This site on a putative monooxygenase from Roseisalinus antarcticus posed a problem of mixed chemistry: an antibody Fv had to fit a largely helical surface where charged side chains lay beside small and hydrophobic ones. Structures and binding effects alike were computed, and none was measured.

Target: MEQPVEQRLVAKITAVPGKEAELGQMLTRLVTDTRSEEGCLRYDLYQDPDDAGTWIFVENWASYEIWQKHVNGPGFQAFKKAIVGIAATGPYKFDDFA

Starting Fv: VH: EVKLEESGGGLVQPGGSMKLSCAASGFTFDFYAMDWVRQSPEKGLEWVAEILPKSNNYAIHYAESVKGRFTVSRDDSKSSVYLQMNSLRAEDTGIYYCSGLTLEYWGQGTLVTVSA VL: QVVLTQSPGIMSASPGEKVTITCSASSSVDDMYWFQQKPGTSPKLWIYSTKYLNSGVPARFRGSGSGTSYSLTISRMEAEDAATYYCQQDDGDTVTFGGGTKLEIK

Co-folded model of the target and the binder:
């Protein structure tokens, strides 16, 4: 029996200038869809109050394998295709450190 | 809860034209690419066309076998994708599926028969 | 214009047998996708991104491969696994499918 190790991470994504509202709509939909996935323990979206185009996800997943299924899944892949030209940077993943 | 429903199939003579429609629900249609895939007993599954969302300037890709004869389009306000088929040939006969979210969701298909 | 060649075209397996279906690409691809289809139904995405099982797919299924050589394996054949399996790739511009492998139960 495998012992699952909860995955905690942060991801950062920024909008192309002028695309901040469009990216925000897409990220909000991604949050709704991702929260319903089995093994998603936390999936919260934060916006930089001083930069409308900068967003942070705070994510908890039940295991590394579950996170791998999410990022390689058809829904997330469709999202990645849809944000070409809308997101300027990211999403960049940051693992927990301390 | 994602639903895709194709319509517009039927019998058509070689050289004729036909327009297929696909109505989508249960996802944010205007954020995602949509595809047409067809199937025949002789050739199996055959991808036909893809239309990307507004965020990608509605870019379109076609299978070589249909370039110049088929036109894919979408209407985001109606959550619908369309396939205009012109200069139809016998080899275009098959079941035409609408598919979304990286081919994860498929409709039930609509039959197109091209026969003299 | 990547051509996918599946082997075998048709095969039979007894319950409990290991099944391997192969898919060869005419040029290197980044990932392979697999679909299961039973008569009278639409194809179902079965394995995505080479090795990940879609929701509801039994753990006896496995996908593997890289470059031009990919496979779908069933560790122990079950009657419900009888179906036609298609491989599929997307090179960014065009999508192609293999010719299909019809898997029958003995």
């Amino acid at each position: 029996m495998e012992q699952p190790v909860e995955q905690r991470l942060v991801a950062k994504i920024t909008a192309v200038p002028g695309k901040e509202a469009e990216l925000g709509q897409m990220l909000t939909r991604l949050v709704t869809d991702t929260r319903s996935e089995e093994g998603c323990l936390r999936y919260d979206l934060y916006q930089d109050p001083d930069d409308a185009g900068t967003w942070i996800f705070v994510e908890n997943w039940a295991s590394y394998e579950i996170w791998q299924k999410h990022v390689n899944g058809p829904g997330f892949q469709a999202f990645k295709k849809a944000i070409v030209g809308i997101a300027a940077t990211g999403p960049y993943k940051f693992d927990d450190f301390a | 809860e994602v639903k895709l429903e194709e319509s517009g199939g039927g019998l058509v003579q070689p050289g004729g034209s036909m327009k297929l429609s696909c109505a989508a629900s249960g996802f944010t249609f205007d954020f995602y690419a949509m595809d047409w895939v067809r199937q025949s007993p002789e050739k199996g599954l055959e991808w036909v066309a893809e239309i990307l969302p507004k965020s990608n300037n509605y870019a379109i890709h076609y299978a070589e076998s249909v370039k110049g004869r088929f036109t894919v389009s979408r209407d985001d306000s109606k959550s619908s994708v369309y396939l205009q088929m012109n200069s139809l040939r016998a080899e275009d006969t098959g079941i035409y599926y609408c598919s979304g979210l990286t081919l994860e969701y498929w409709g039930q298909g609509t039959l197109v028969t091209v026969s003299a | 214009q990547v051509v996918l060649t599946q082997s075998p075209g048709i095969m039979s397996a007894s319950p409990g047998e290991k099944v391997t279906i192969t898919c060869s690409a005419s040029s290197s691809v980044d990932d392979m996708y697999w679909f299961q289809q039973k008569p009278g139904t639409s194809p179902k995405l079965w394995i995505y991104s080479t090795k990940y099982l879609n929701s509801g797919v039994p753990a006896r299924f496995r996908g593997s491969g890289s470059g031009t050589s990919y496979s779908l394996t069933i560790s122990r054949m079950e009657a419900e696994d009888a179906a036609t399996y298609y491989c599929q790739q997307d090179d960014g511009d065009t999508v192609t499918f293999g010719g299909g492998t019809k898997l029958e139960i003995k």

Numbering is sequential along each chain. Antibody residues are marked heavy or light, and all others are the target's. The parent is the best design at each step.

## Variant 1

Heavy N56, hydrogen-bonded to the V84 backbone, became S. Light Y52, which lay against Q68, K69 and N72 and hydrogen-bonded to N72, became F. The pair was expected to leave the complex about as stable, and the parent stayed. Heavy S56 only grazed K81 while light F52 kept the packing, so both lost bonds seemed dispensable.

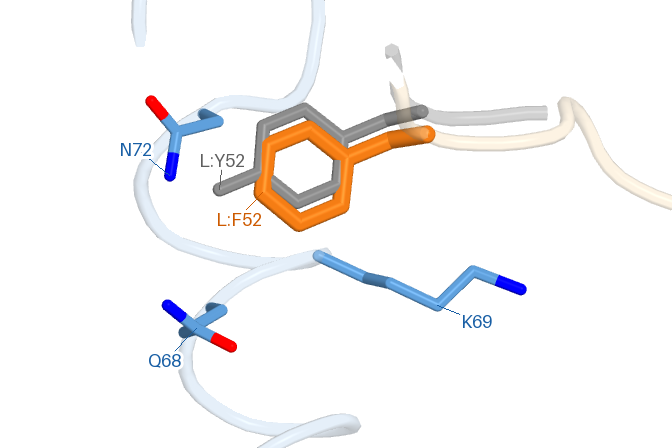
Y to F at light 52 beside Q68, K69 and N72, with the old side chain gray, the new orange and the target blue. Dashes in these pictures mark polar contacts in a single prediction; the text follows the consensus of the predictions, so the two can differ.

## Variant 2

Heavy T102, hydrogen-bonded to the P74 backbone, became I, and heavy E104 became D. Both had rested on P74. Predicted affinity went down, and no reliable pose emerged. The shorter aspartate may have fallen short of the proline.

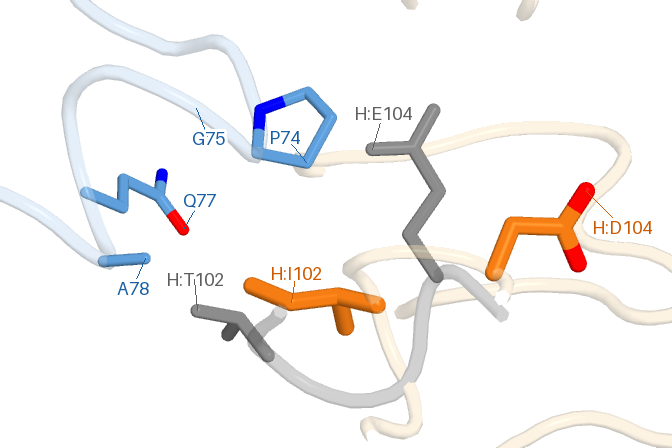
T to I at heavy 102 and E to D at heavy 104, near P74 and Q77.

## Variant 3

Heavy T28, hydrogen-bonded to R29, became D. Heavy S55 and N56, bonded to the backbone of A82 and V84 respectively, became M and L. Modeling suggested a large loss of affinity. The pose was uncertain, but neither hydrophobic side chain could have supplied those backbone bonds.

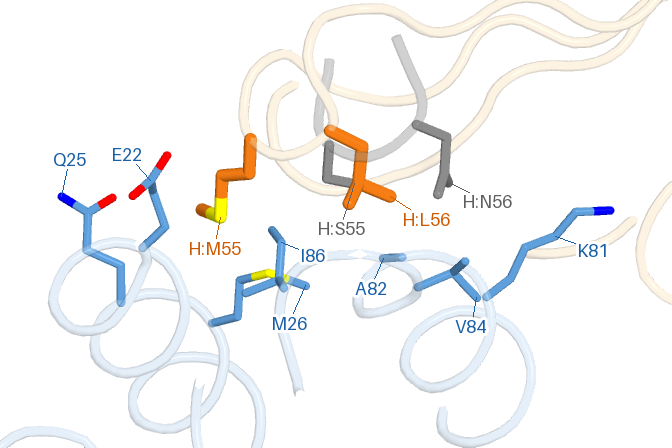
S to M at heavy 55 and N to L at heavy 56, near A82 and V84.

## Variant 4

Heavy T28, at R29, again became D. Heavy F31, against Q25, M26 and R29, became Y, and heavy S55, at A82 and I86, became F. The predicted grip was far looser, with no settled pose. A ring may have overfilled the serine's space.

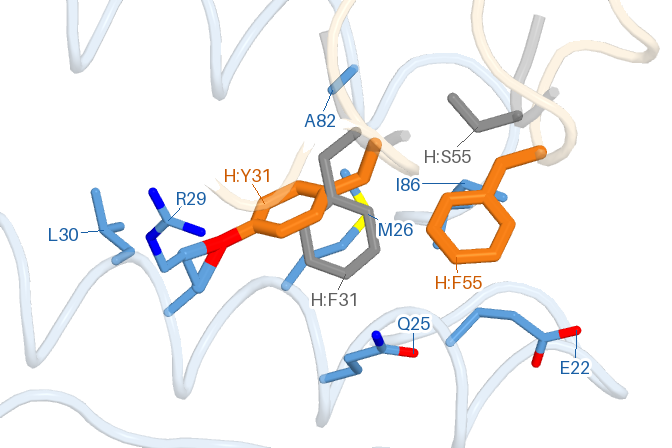
S to F at heavy 55 and F to Y at heavy 31, near M26, R29 and I86.

## Variant 5

Heavy F27, grazing R29, became P, and heavy Y32, on A78, became N. Light Y52, along Q68, K69 and N72, became L. The binder was expected to bind far less tightly. No dependable pose explained this, though removing aromatic rings plausibly cost packing.

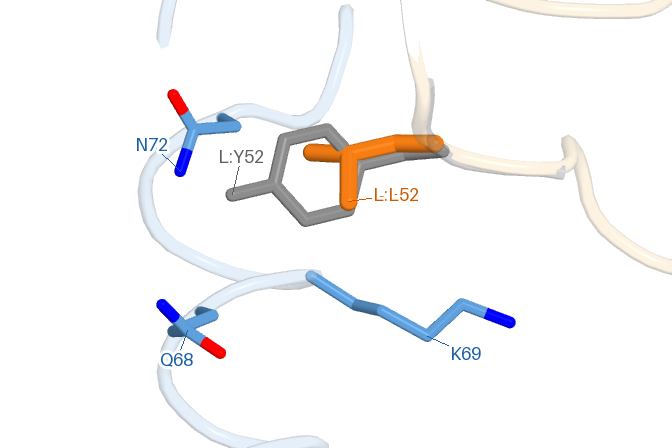
Y to L at light 52, overlaid on the parent's pose near Q68, K69 and N72.

## Variant 6

Heavy D30, without a steady contact, became S, and heavy N56, bonded to the V84 backbone, became Q. Heavy L101, skimming P74 and A78, became R. The set was expected to strengthen the complex greatly, and this variant became the parent.

Heavy R101 formed a salt bridge with D33 and packed on G75. Heavy Q56 hydrogen-bonded to the backbone of both A82 and V84, while heavy S30 still lacked a steady partner. The charge pairing and longer amide probably helped, though neither was tested alone.

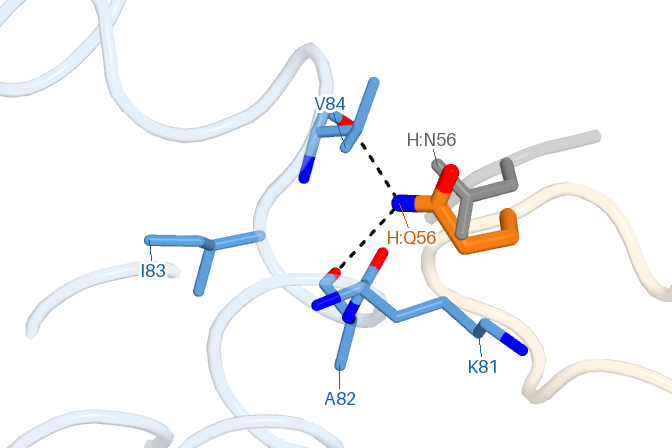
N to Q at heavy 56, beside A82 and V84.

## Variant 7

Heavy T28, resting on R29, became V, and heavy Q56, bonded to the A82 and V84 backbone, became D. Predicted affinity fell sharply, leaving no trustworthy pose. Aspartate cannot donate hydrogen bonds to backbone carbonyls, which may have contributed.

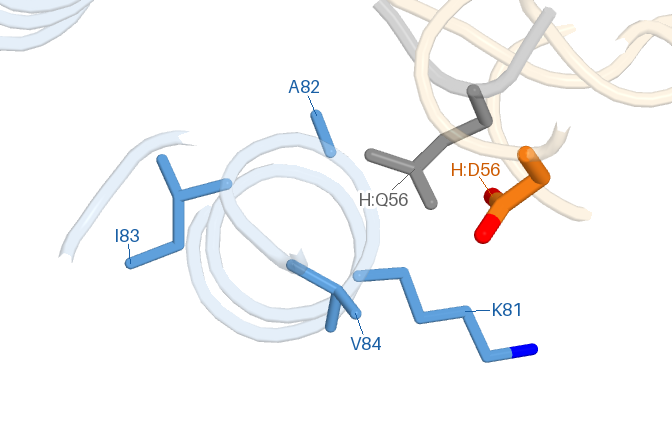
Q to D at heavy 56, near A82 and V84.

## Variant 8

Heavy T28, on R29, became S, and heavy F31, on M26, became N. Modeling suggested a gain in affinity, making this the parent.

Heavy S28 hydrogen-bonded to D33 and the R29 backbone. Heavy N31 bonded to R29 and the M26 backbone and packed on F79. Heavy S30 now bonded to R29 and heavy Y32 reached F79, although heavy L52 left K81. Smaller polar residues apparently let CDR-H1 settle closer to the helix.

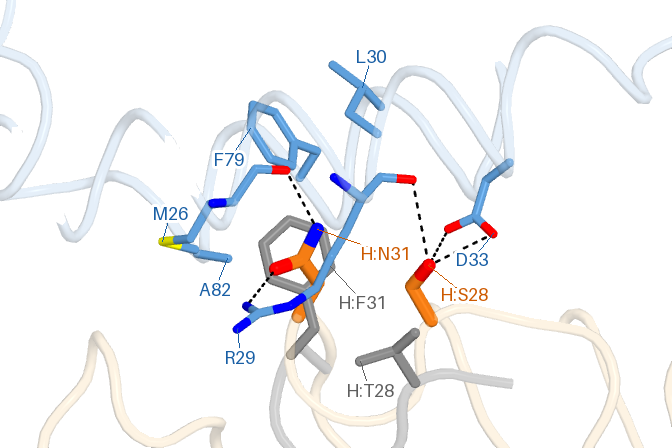
F to N at heavy 31 and T to S at heavy 28, beside M26, R29, D33 and F79.

## Variant 9

Heavy S28, bonded to R29 and D33, and heavy S55, bonded to A82 and packed on M26 and I86, both became G. The modeled grip was much looser. Heavy G28 kept only its backbone bond to D33, and heavy G55 hardly met the target. Heavy S30 also lost R29, and heavy N31 lost F79. The serines evidently offered more than small size.

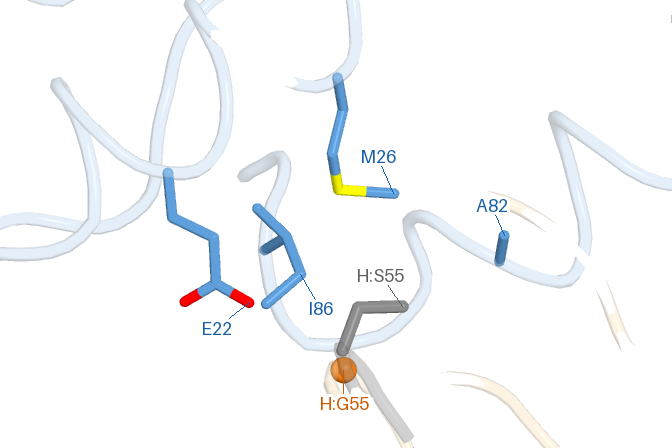
S to G at heavy 55, near M26, A82 and I86.

## Variant 10

Heavy S28, at R29 and D33, became D, and heavy Q56, at A82 and V84, reverted to N. Light Y52, along Q68, K69 and N72, became F. Binding was expected to be far weaker, and the pose was unresolved. The new aspartate may have been repelled by D33.

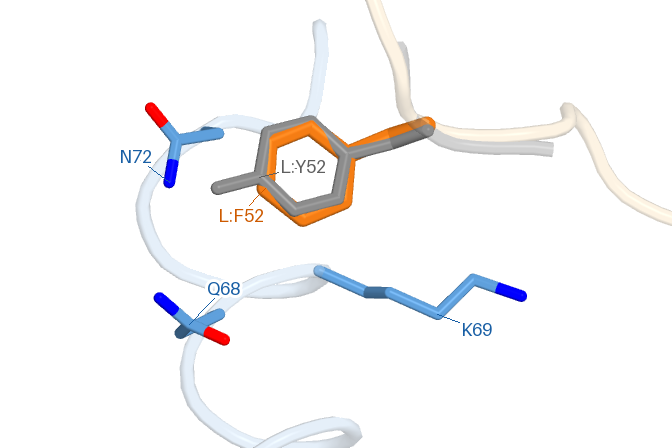
Y to F at light 52, near Q68, K69 and N72.

## Variant 11

Heavy S28, bonded to R29 and D33, became R. Light L53, whose backbone bonded to K69, became M. The pair was expected to weaken the complex severely. No firm pose resulted, but arginine may have crowded and repelled R29.

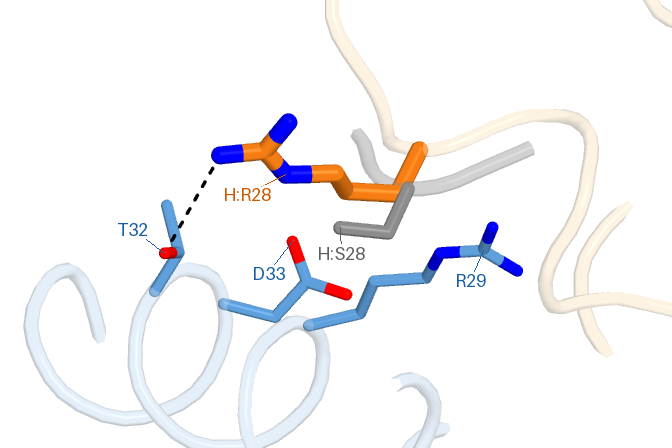
S to R at heavy 28, near R29, T32 and D33.

## Variant 12

Heavy P53, on A82, became G, and light L53, with its backbone bond to K69, became I. Predicted affinity dropped steeply, with no credible pose. Glycine may have made CDR-H2 too flexible.

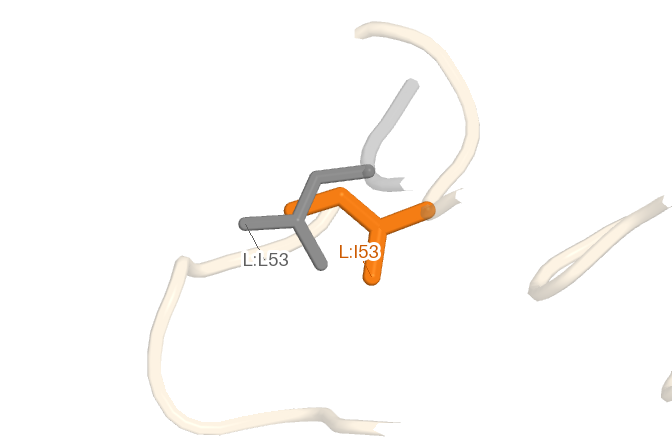
L to I at light 53, with no target residue close enough to draw.

## Variant 13

Heavy S28, bonded to R29 and D33, reverted to T. Heavy R101, salt-bridged to D33, became I. Modeling suggested a loss of affinity. Heavy T28 held D33 but lost the R29 backbone bond, and heavy I101 merely brushed P74, G75 and A78. Heavy L52 regained K81, while heavy N31 left F79. The missing polar contacts probably outweighed the recovered packing.

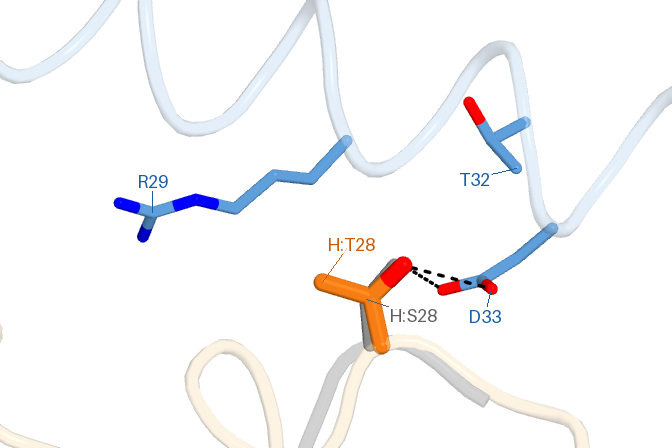
S to T at heavy 28, beside R29, T32 and D33.

## Variant 14

Heavy S28 and R101, both engaged with D33, became I and N respectively. The computed grip was far looser, and the pose was doubtful. The loss of both hydroxyl and charge probably left D33 poorly partnered.

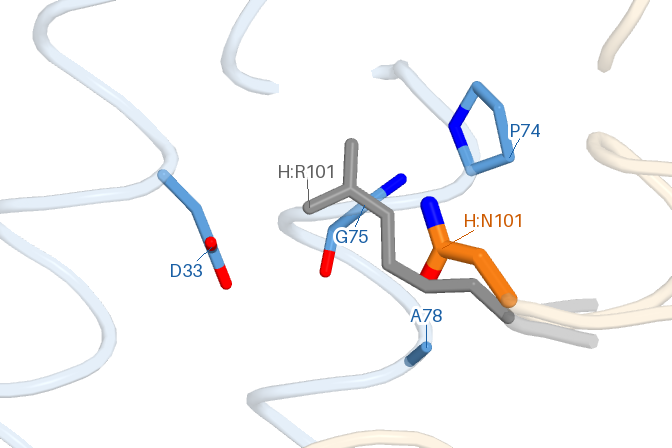
R to N at heavy 101, overlaid on the parent's pose near D33 and G75.

## Variant 15

Heavy T102, packed on P74 and bonded to its backbone, became L. Light Y52, along Q68, K69 and N72, became F. The binder was expected to bind more tightly and became the parent.

Heavy L102 packed on Q77 and A78, and heavy L52 regained K81. Light F52 kept its packing without the N72 hydrogen bond. Leucine's reach along the helix was a plausible cause, although this substitution was not isolated.

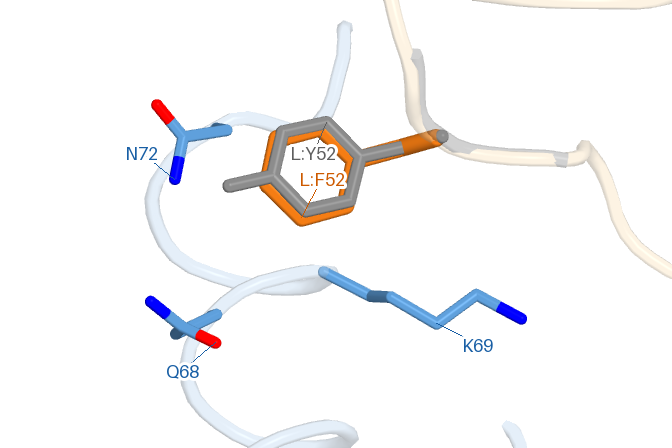
Y to F at light 52, against Q68, K69 and N72.

## Variant 16

Heavy P53, on A82, became F. Light F52, along Q68, K69 and N72, became H, and light S55, grazing E38, became T. The set was expected to weaken the complex greatly. With no reliable pose the cause was unclear, though proline may have shaped CDR-H2.

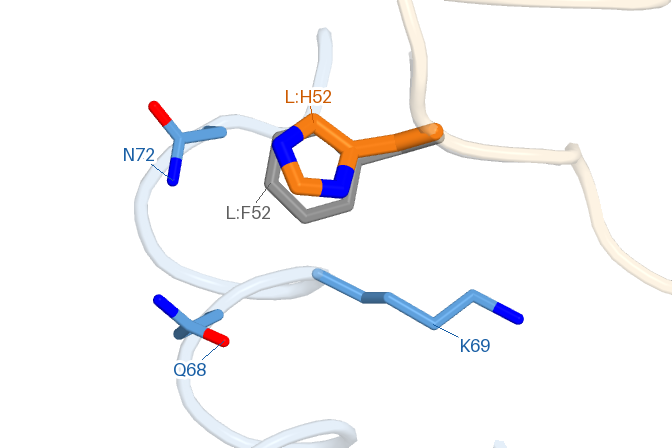
F to H at light 52, overlaid on the parent's pose near Q68, K69 and N72.

## Variant 17

Heavy E104, on P74, became R, and light F52, along Q68, K69 and N72, became I. Predicted affinity went far down, and the pose was uncertain. Charge reversal or loss of the flat ring could have been responsible.

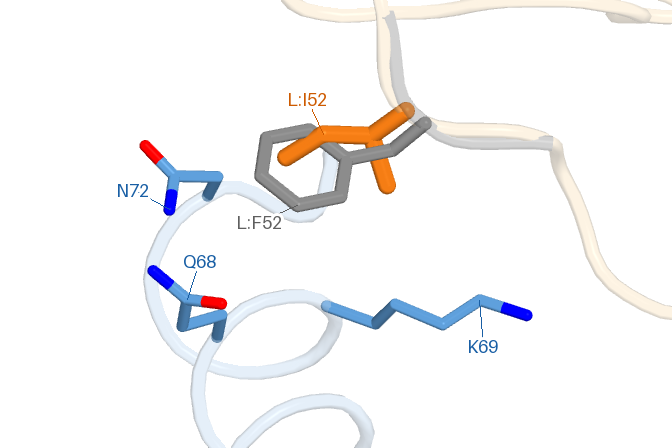
F to I at light 52, overlaid on the parent's pose near Q68, K69 and N72.

## Variant 18

Heavy L102, on Q77 and A78, and heavy E104, on P74, both became F. Modeling suggested a large loss of affinity, without a convincing pose. The rings may have crowded CDR-H3 against the helix.

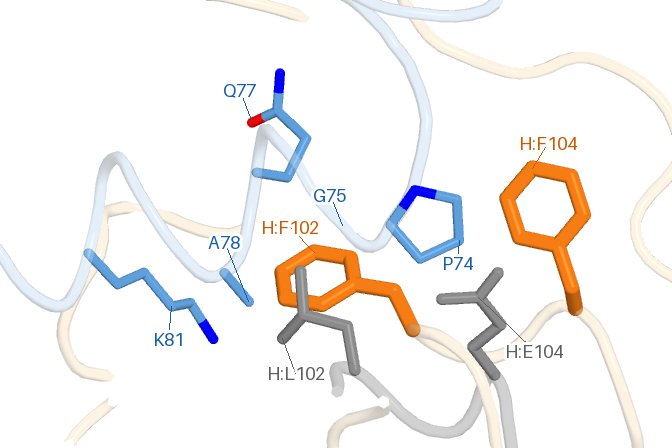
L to F at heavy 102 and E to F at heavy 104, near P74, Q77 and A78.

## What the predictions favored

Variant 15 was the best overall, with a confidently modeled interface and far stronger predicted binding than the start. It carried heavy S28, S30, N31, Q56, R101 and L102, plus light F52.

Final Fv: VH: EVKLEESGGGLVQPGGSMKLSCAASGFSFSNYAMDWVRQSPEKGLEWVAEILPKSQNYAIHYAESVKGRFTVSRDDSKSSVYLQMNSLRAEDTGIYYCSGRLLEYWGQGTLVTVSA VL: QVVLTQSPGIMSASPGEKVTITCSASSSVDDMYWFQQKPGTSPKLWIYSTKFLNSGVPARFRGSGSGTSYSLTISRMEAEDAATYYCQQDDGDTVTFGGGTKLEIK

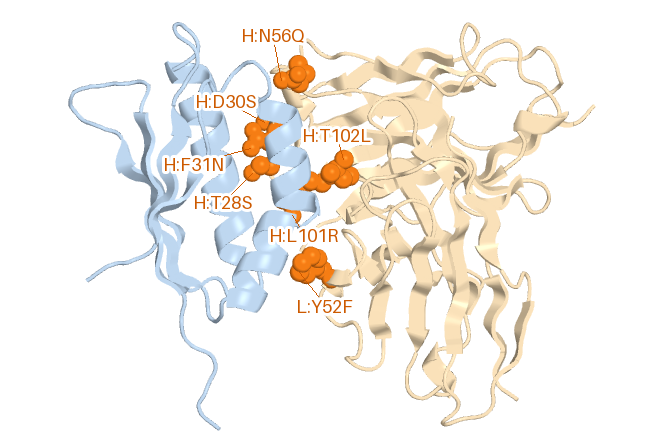
The final complex, with the target pale blue, the binder pale orange and substituted side chains as orange spheres.

Every variant combined substitutions, so preferences at single positions remained inferences. Along M26, R29 and D33, the predictions favored small polar residues at heavy 28, 30 and 31, with arginine at heavy 101 pairing with D33. The A82 and V84 backbone suited hydrogen-bonding side chains at heavy 55 and 56, beside heavy P53 and the salt bridge from heavy E50 to K81.

Packing came from heavy Y32 on A78 and F79, heavy L102 on Q77 and A78, and heavy E104 and light Y48 on P74. Light 52 suited F or Y against Q68, K69 and N72.

The predictions argued against charged or branched hydrophobic residues at heavy 28, bulk at heavy 55, glycine at either, and replacing heavy P53, R101 or E104.